The problem at this site is how to cover an exposed strand whose greasy side chains sit among charged ones. A binder has to satisfy the backbone and bury the hydrocarbon without stranding a charge away from water. The target is a hydrogenase expression/formation C-terminal domain-containing protein from Sporomusaceae, and the starting design is an 86-residue minibinder. All structures and binding effects here are computed, so don't take them as experimental findings.

Target: MAETDQTALAPLAKAVLEEVRQAYAALEEHGRGHTLFLDKLPLTPEERQTILDFLGQGEVSIKIEDALEPAQWRETAFSGIWHGVYCNLQDTPVLETIEIAWYPELAAAQREDVAKDGQRLNTWLNEQGSPT

Starting binder: SEVEEQSEYFIAIVRTLLEGMGYTIHKLEIVEVDDEKDELVIKAIAEIEDREGEEYVVRARQVLDRRNGNRIKEITIVIPPASEQS

The predicted pose of the binder on its target:
């Protein structure tokens, strides 16, 4: 029995990105942060990679060098959206997050970037809206 | 000043991350600023305590790209192993 292959964005990946969109808008409007735990979702490797590819990669990285709980965050292509990876002692990822956070002093430098990136995110997700 | 503003951003980020990881911060201060041609490097020390009551001296470093409007390139926070604190 043949399975029908879908080329559209997987529903779980879409749901995660919609949650990110809503949290990003809340960060801009209310200054409220949000954390999604990707490792707690039943994502296939392809769905996980689709989410990360969509969010992209920015230039800012933050790294915690800790023998017991090493962790790193990389800013996505959207300022204020961070991809976090926590590892065990064998450098194996054990916790993975998407964190939407607005830091007070950093936010003053990045408020213009958040507004601009919010428009890009909406454009990518909006199937009925105008481009750009 | 420019260095003071960047230091405040750095401290806020370090504080937010350490507190988010569940540490209590007893001290957090800038200890060095290396102003080089293409990079500005700001270093901080934090004295923290975990939930078990163990204390650590944490080193943090922020690298800014002078060639790109002093935008942040990297932040590193080094939490030493507990055996190095005794």
């Amino acid at each position: 029995m043949a399975e029908t292959d879908q080329t559209a964005l997987a529903p779980l990946a879409k749901a995660v990105l919609e949650e990110v969109r809503q949290a990003y808008a809340a960060l801009e409007e209310h200054g409220r942060g949000h954390t999604l735990f990707l490792d707690k979702l039943p994502l296939t490797p392809e769905e996980r990679q689709t989410i990360l590819d969509f969010l992209g990669q920015g230039e800012v990285s933050i790294k915690i060098e800790d023998a017991l709980e090493p962790a790193q965050w990389r800013e996505t292509a959207f300022s204020g959206i961070w991809h976090g990876v926590y590892c065990n002692l064998q450098d194996t990822p054990v916790l993975e997050t998407i964190e939407i956070a607005w830091y007070p002093e950093l936010a003053a430098a990045q408020r213009e970037d958040v507004a601009k990136d919010g428009q890009r995110l909406n454009t990518w997700l909006n199937e009925q809206g105008s481009p750009t | 000043s420019e260095v003071e503003e960047q230091s405040e951003y750095f401290i806020a980020i370090v504080r937010t991350l350490l507190e988010g990881m569940g540490y209590t911060i007893h001290k957090l201060e800038i200890v060095e600023v290396d102003d080089e041609k293409d990079e500005l490097v700001i270093k901080a020390i934090a004295e923290i305590e975990d939930r078990e009551g163990e204390e650590y001296v944490v080193r943090a470093r922020q690298v800014l790209d002078r060639r790109n409007g002093n935008r942040i390139k990297e932040i590193t926070i080094v939490i030493p192993p507990a055996s190095e604190q005794s």

At the start, the binder's fourth strand pairs with the target's Ser61, Lys63 and Glu65, while its first helix lies over the target's Ile62, Ile64, Trp73, Tyr103 and Leu106. Every change below is made in the binder, and each mutant is built on and compared with the reference, meaning the best design so far.

## Mutant 1: positions 68 and 74

With p.Asn68Gly + p.Glu74Asp, the predicted association with the target deteriorates. The binder's Asn68, in a loop, only grazes the target's Glu59, and its Glu74, on the pairing strand, only grazes the target's Ser61. The mutant cannot be placed reliably, which such light contacts don't explain. Aspartate is a poor strand former, so the cost may be structural.

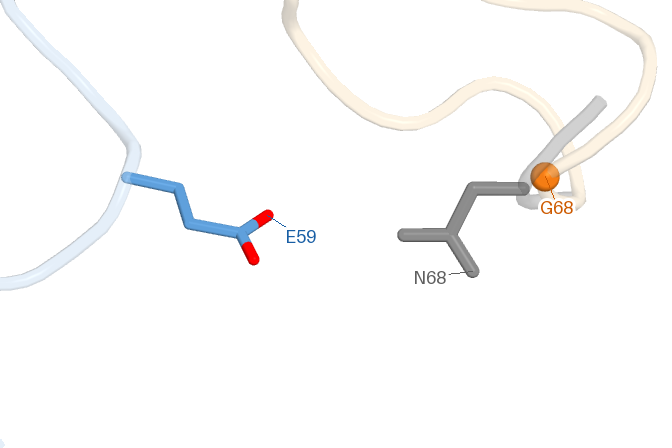
p.Asn68Gly near the target's Glu59, with the old side chain gray, the new one orange and target residues blue. In every panel, a dashed line is a polar contact in that particular model; the text counts only contacts that most of the models share.

## Mutant 2: positions 73 and 79

Judged against the reference, the modelled hold of p.Lys73Asp + p.Ile79Met is looser. The binder's Lys73 brushes the target's Glu59, Val60 and Ser61. Its Ile79 rests against the target's Ile64 and Asp66 and pairs backbones with Glu65. No clear binding mode emerges for the mutant. An acid near the target's Glu59 could be repelled, and methionine lacks the β-branching that favors strands.

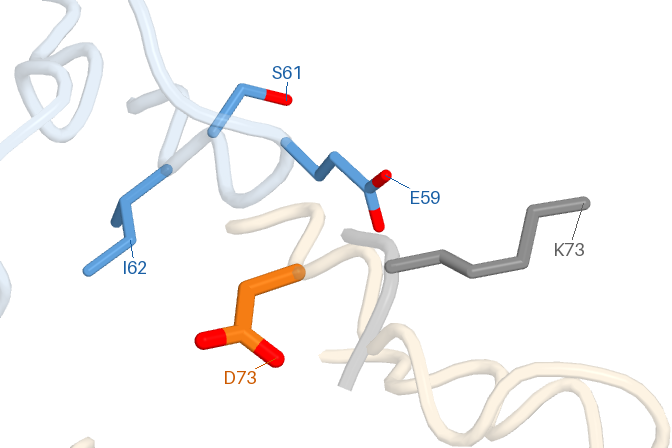
p.Lys73Asp beside the target's Glu59, Ser61 and Ile62.

## Mutant 3: positions 77 and 79

By the model's reckoning, p.Ile77Glu + p.Ile79Tyr is a weaker binder than the reference. Both isoleucines cover the target's Ile64, and the binder's Ile77 also hydrogen-bonds through its backbone to the target's Lys63 and Glu65. The mutant's position is uncertain. I suspect that a charge and a bulky ring are poor substitutes for compact hydrocarbon here.

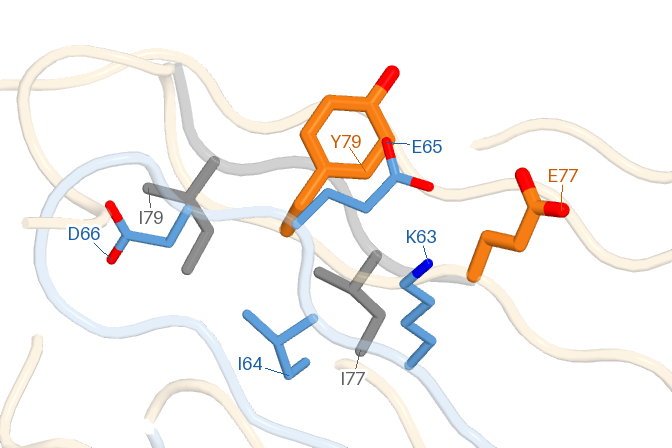
p.Ile77Glu + p.Ile79Tyr along the target's Lys63, Ile64, Glu65 and Asp66.

## Mutant 4: positions 21 and 75

Once p.Met21Arg + p.Ile75Val is introduced, the predicted interaction strengthens greatly, and this mutant becomes the reference. The binder's Met21, on the first helix, simply leans on the target's Ile64. Arginine keeps that contact, forms a salt bridge with the target's Asp66, and both touches the target's Glu69 and hydrogen-bonds to its backbone. The binder's Val75 does what isoleucine did, pairing with the target's Ser61 and Lys63 and covering Ile62.

Arginine is the likelier contributor, though it isn't tested alone. Its aliphatic stem and cationic tip suit a spot where a hydrophobic patch meets an acidic loop.

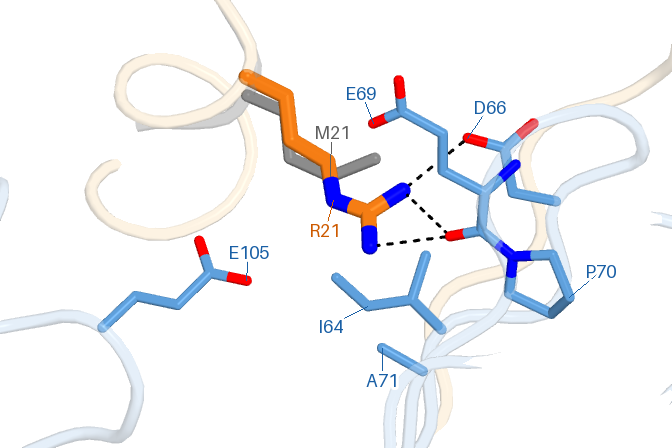
p.Met21Arg among the target's Ile64, Asp66, Glu69 and Glu105.

## Mutant 5: positions 17 and 74

With p.Leu17Tyr + p.Glu74Asp, the computed association deteriorates sharply. In the reference, the binder's Leu17 nestles against the target's Ile64 and Trp73, while its Glu74 hardly meets the target. The model finds no convincing arrangement for the mutant. Tyrosine may be too large and polar for leucine's niche, but Asp74 also appears in mutant 1 and could share the blame.

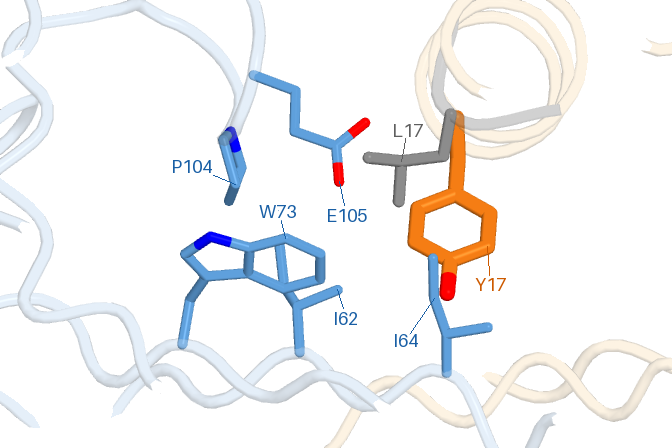
p.Leu17Tyr facing the target's Ile62, Ile64 and Trp73.

## Mutant 6: positions 13 and 77

Against the reference, the predicted grip of p.Ile13Met + p.Ile77Gly is much looser. The binder's helical Ile13 only skims the target's Ile62 at this stage, whereas its Ile77 supplies both strand pairing and cover for the target's Ile64. The mutant has no dependable placement. Glycine can still make backbone hydrogen bonds, but it removes the side chain and probably loosens the strand.

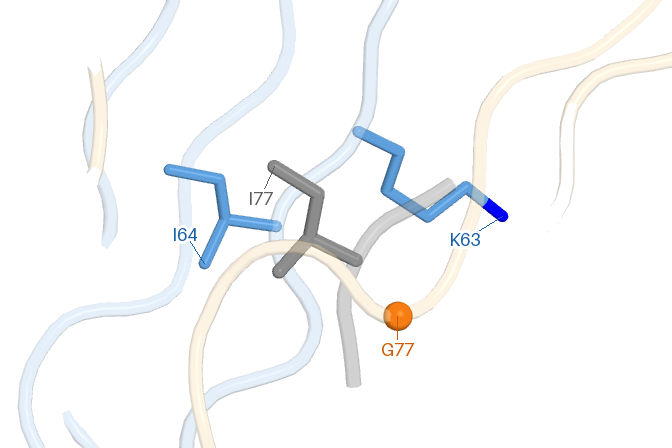
p.Ile77Gly opposite the target's Lys63 and Ile64.

## Mutant 7: positions 74 and 77

The model rates p.Glu74Gln + p.Ile77Phe a far weaker binder than the reference. Glutamine neutralizes a binder residue that scarcely reaches the target's Ser61, and phenylalanine puts a ring where isoleucine meets the target's Ile64. How the mutant would dock is unresolved. If position 77 is responsible, being hydrophobic is not enough and shape matters too.

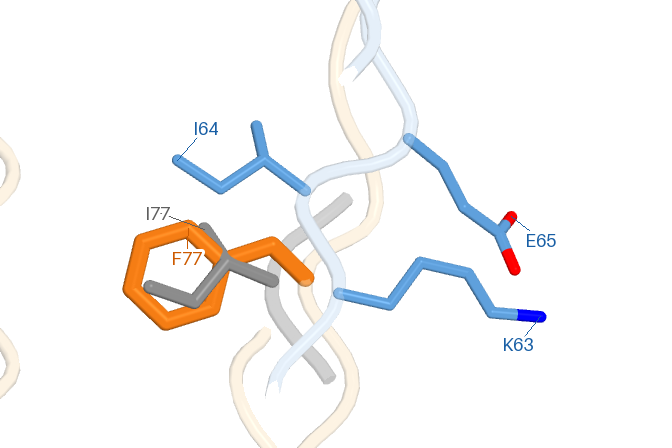
p.Ile77Phe next to the target's Lys63, Ile64 and Glu65.

## Mutant 8: positions 76 and 78

Once p.Thr76Gln + p.Val78Met is in place, the modelled interaction weakens severely. The binder's Thr76 and Val78 share a face of the pairing strand, and both lie against the target's Glu65. No trustworthy complex is found for the mutant. Both changes trade a short, β-branched side chain for a long, flexible one, which may leave the strand less ready to pair.

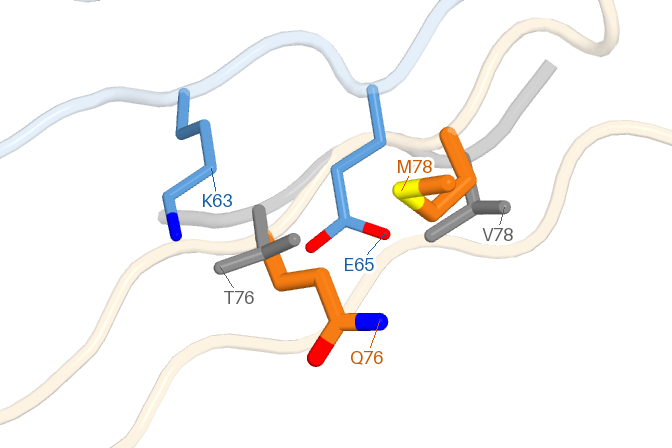
p.Thr76Gln + p.Val78Met across from the target's Lys63 and Glu65.

## Mutant 9: positions 20 and 72

With p.Gly20Asn + p.Ile72Lys, the predicted association improves, and both changes go into the new reference. The binder's Gly20 has no lasting target contact, but asparagine reaches the target's Glu105 and hydrogen-bonds to its backbone. In the binder's loop, Lys72 gives up isoleucine's contact with the target's Val60 and just brushes Glu59.

Elsewhere, the binder's Ile13 settles on the target's Ile62, its Leu17 meets the target's Pro104, and its Arg21 gains a salt bridge to the target's Glu105. The benefit may come from a better-seated helix, though I can't divide it between the changes.

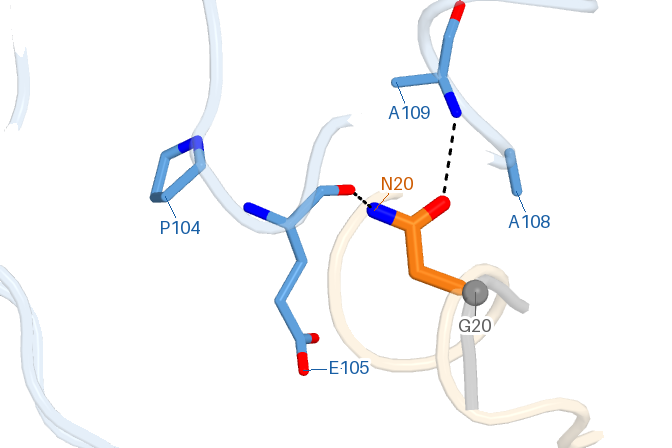
p.Gly20Asn by the target's Pro104, Glu105, Ala108 and Ala109.

## Mutant 10: positions 21 and 76

Compared with the reference, p.Arg21Glu + p.Thr76Val has a far looser predicted hold. The binder's Arg21 bridges the target's Asp66 and Glu105, so glutamate puts a negative charge between acids. Valine keeps roughly threonine's shape beside the target's Glu65. The mutant's docking is undetermined, and charge repulsion is the more natural suspect.

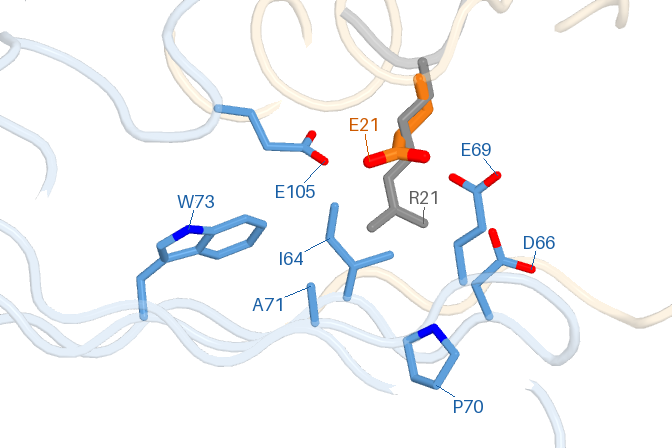
p.Arg21Glu amid the target's Ile64, Asp66, Glu69 and Glu105.

## Mutant 11: positions 19 and 71

By the model's estimate, p.Glu19Arg + p.Arg71Ile binds much more weakly than the reference. The binder's helical Glu19 makes no consistent target contact, and its loop residue Arg71 only glances off the target's Glu59. Even so, the mutant cannot be positioned with any certainty. The contacts don't account for this result.

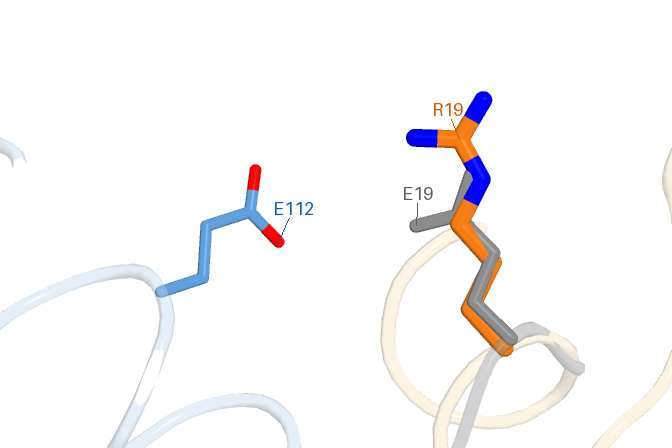
p.Glu19Arg with the target's Glu112.

## Mutant 12: positions 17 and 74

Once p.Leu17Gln + p.Glu74Leu is introduced, the computed interaction weakens drastically. The binder's Leu17 now sits against the target's Ile64, Pro104 and Glu105, while its Glu74 remains marginal. The model offers no credible complex. Burying an amide costs hydration, so this result and the tyrosine mutant both fit a preference for a medium-sized aliphatic residue at 17. Both also alter position 74, however.

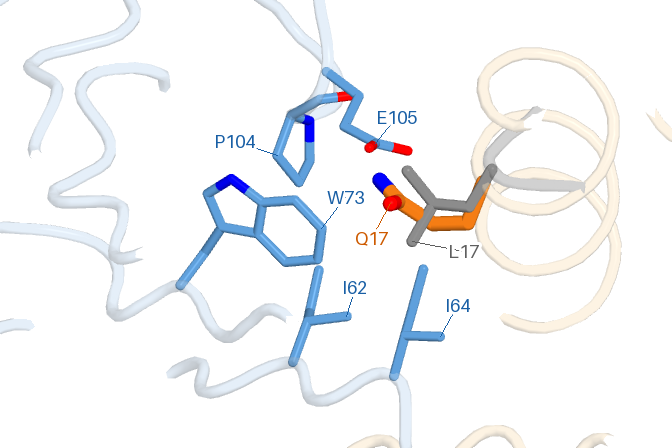
p.Leu17Gln near the target's Ile64, Trp73, Pro104 and Glu105.

## Mutant 13: positions 9 and 72

With p.Tyr9Glu + p.Lys72Met, the modelled association deteriorates, despite some new contacts. The binder's Tyr9 only skirts the target's Val60 and Trp82, whereas glutamate hydrogen-bonds to the target's Tyr103. The binder's Met72 trades lysine's faint touch on the target's Glu59 for contact with Val60, and its Thr16 picks up the target's Leu106.

Meanwhile, the binder's Ala12, Ile13 and Leu17 lose the target's Tyr103, Ile62 and Ile64, respectively. The gains at the rim apparently don't repay the lost packing under the helix.

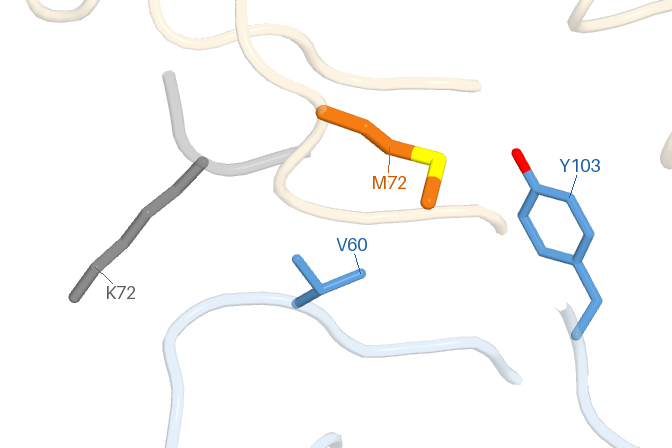
p.Lys72Met with the target's Val60 and Tyr103.

## Mutant 14: positions 21 and 75

Relative to the reference, the expected hold of p.Arg21Phe + p.Val75Gln is much looser. Phenylalanine might cover the target's Ile64, but it cannot replace arginine's salt bridges or its hydrogen bond to the target's Glu69 backbone. Glutamine puts a polar group where the binder's Val75 covers the target's Ile62. The mutant's binding mode stays unclear, and either change could be responsible.

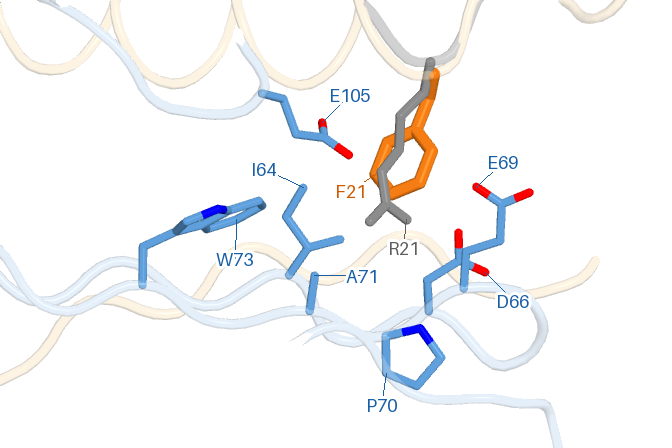
p.Arg21Phe beside the target's Ile64, Asp66, Glu69 and Glu105.

## Mutant 15: positions 21 and 77

The model makes p.Arg21Asn + p.Ile77Met a far weaker binder than the reference. Asparagine is uncharged and probably too short to span the target's Ile64 and the acids around it. Methionine removes the branching of the binder's Ile77, which also covers that isoleucine. As with every replacement tried at 77, no reliable placement results, though none is tested alone.

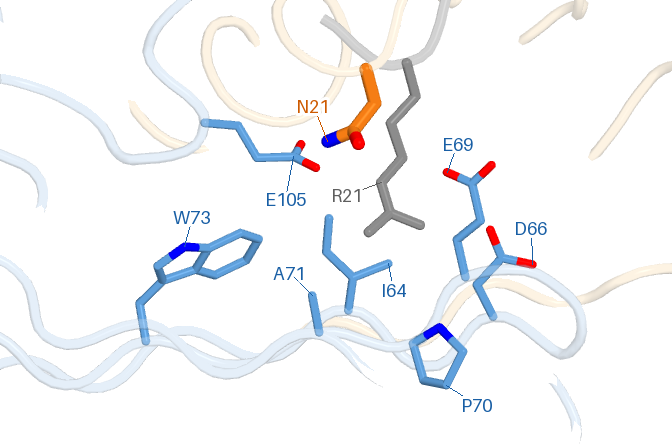
p.Arg21Asn among the target's Ile64, Asp66, Glu69 and Glu105.

## Mutant 16: positions 75 and 76

Once p.Val75Ile + p.Thr76Val is introduced, the predicted interaction strengthens, making this mutant the reference. The contacts are unchanged: the binder's restored Ile75 pairs with the target's Ser61 and Lys63 and covers Ile62, and its Val76 lies on the target's Glu65. A little more hydrocarbon on a strand that stays β-branched may be what helps. Since Val76 is acceptable here, Glu21 looks more clearly like the trouble in mutant 10.

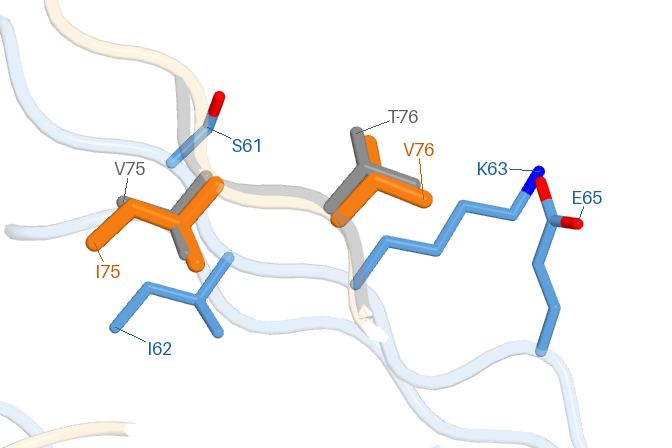
p.Val75Ile + p.Thr76Val along the target's Ser61, Ile62, Lys63 and Glu65.

## Mutant 17: positions 21 and 74

With p.Arg21Lys + p.Glu74Met, the computed association deteriorates steeply. The binder's Lys21 keeps the contact with the target's Ile64 and the hydrogen bond to the Glu69 backbone, but loses the salt bridges to Asp66 and Glu105. Its Met74 lies more fully against the target's Ser61 than glutamate did. Arginine's broad guanidinium can probably serve several partners where lysine's amine cannot, although every mutant altering position 74 also falls behind.

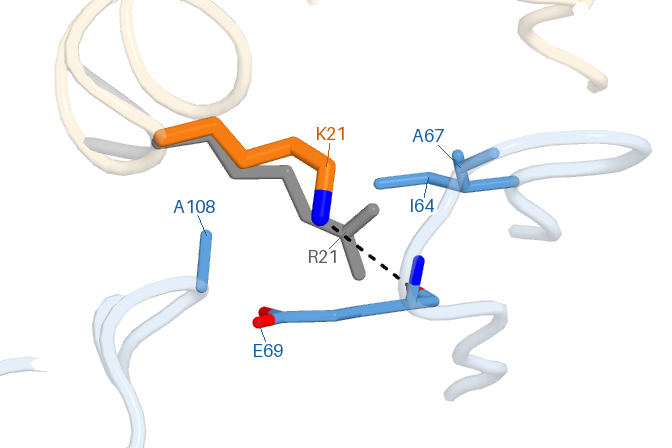
p.Arg21Lys near the target's Ile64, Ala67, Glu69 and Ala108.

## What the target wants

The best design is mutant 16, which differs from the start by p.Gly20Asn + p.Met21Arg + p.Ile72Lys + p.Thr76Val. It is predicted to bind far better than the start, with a confidently modelled interface.

Final binder: SEVEEQSEYFIAIVRTLLENRGYTIHKLEIVEVDDEKDELVIKAIAEIEDREGEEYVVRARQVLDRRNGNRKKEIVIVIPPASEQS

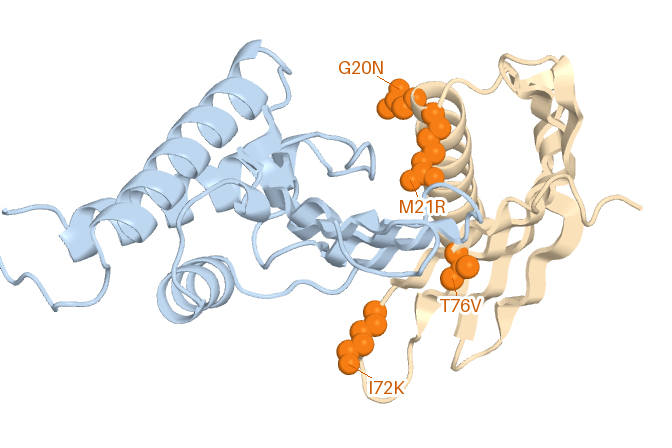
The final complex, with the target pale blue, the binder pale orange and side chains that differ from the start as orange spheres.

The predictions favor a binder strand that pairs with the target from Glu59 to Glu65, using binder positions 73, 75, 77 and 79. They favor β-branched side chains along it, with isoleucines at 75, 77 and 79 over the target's Ile62 and Ile64, and valines at 76 and 78 beside the target's Glu65.

On the binder's helix, they favor keeping Ala12, Ile13 and Thr16 against the target's Tyr103, and Leu17 among the target's Ile64, Trp73 and Pro104. Position 21 does best as arginine, reaching across the target's Ile64 to Asp66, Glu105 and the Glu69 backbone. The binder's Asn20 and Lys72 help as a pair, but neither has a firm contact in the final model.

Bearing in mind that every change comes with a partner, the predictions argue against replacing the binder's Arg21, even with lysine, and against polar or aromatic residues at 17. They also discourage unbranched side chains at 75 through 79, casual changes to the lightly engaged Glu74, and trading the helix's hydrophobic packing for contacts at the rim.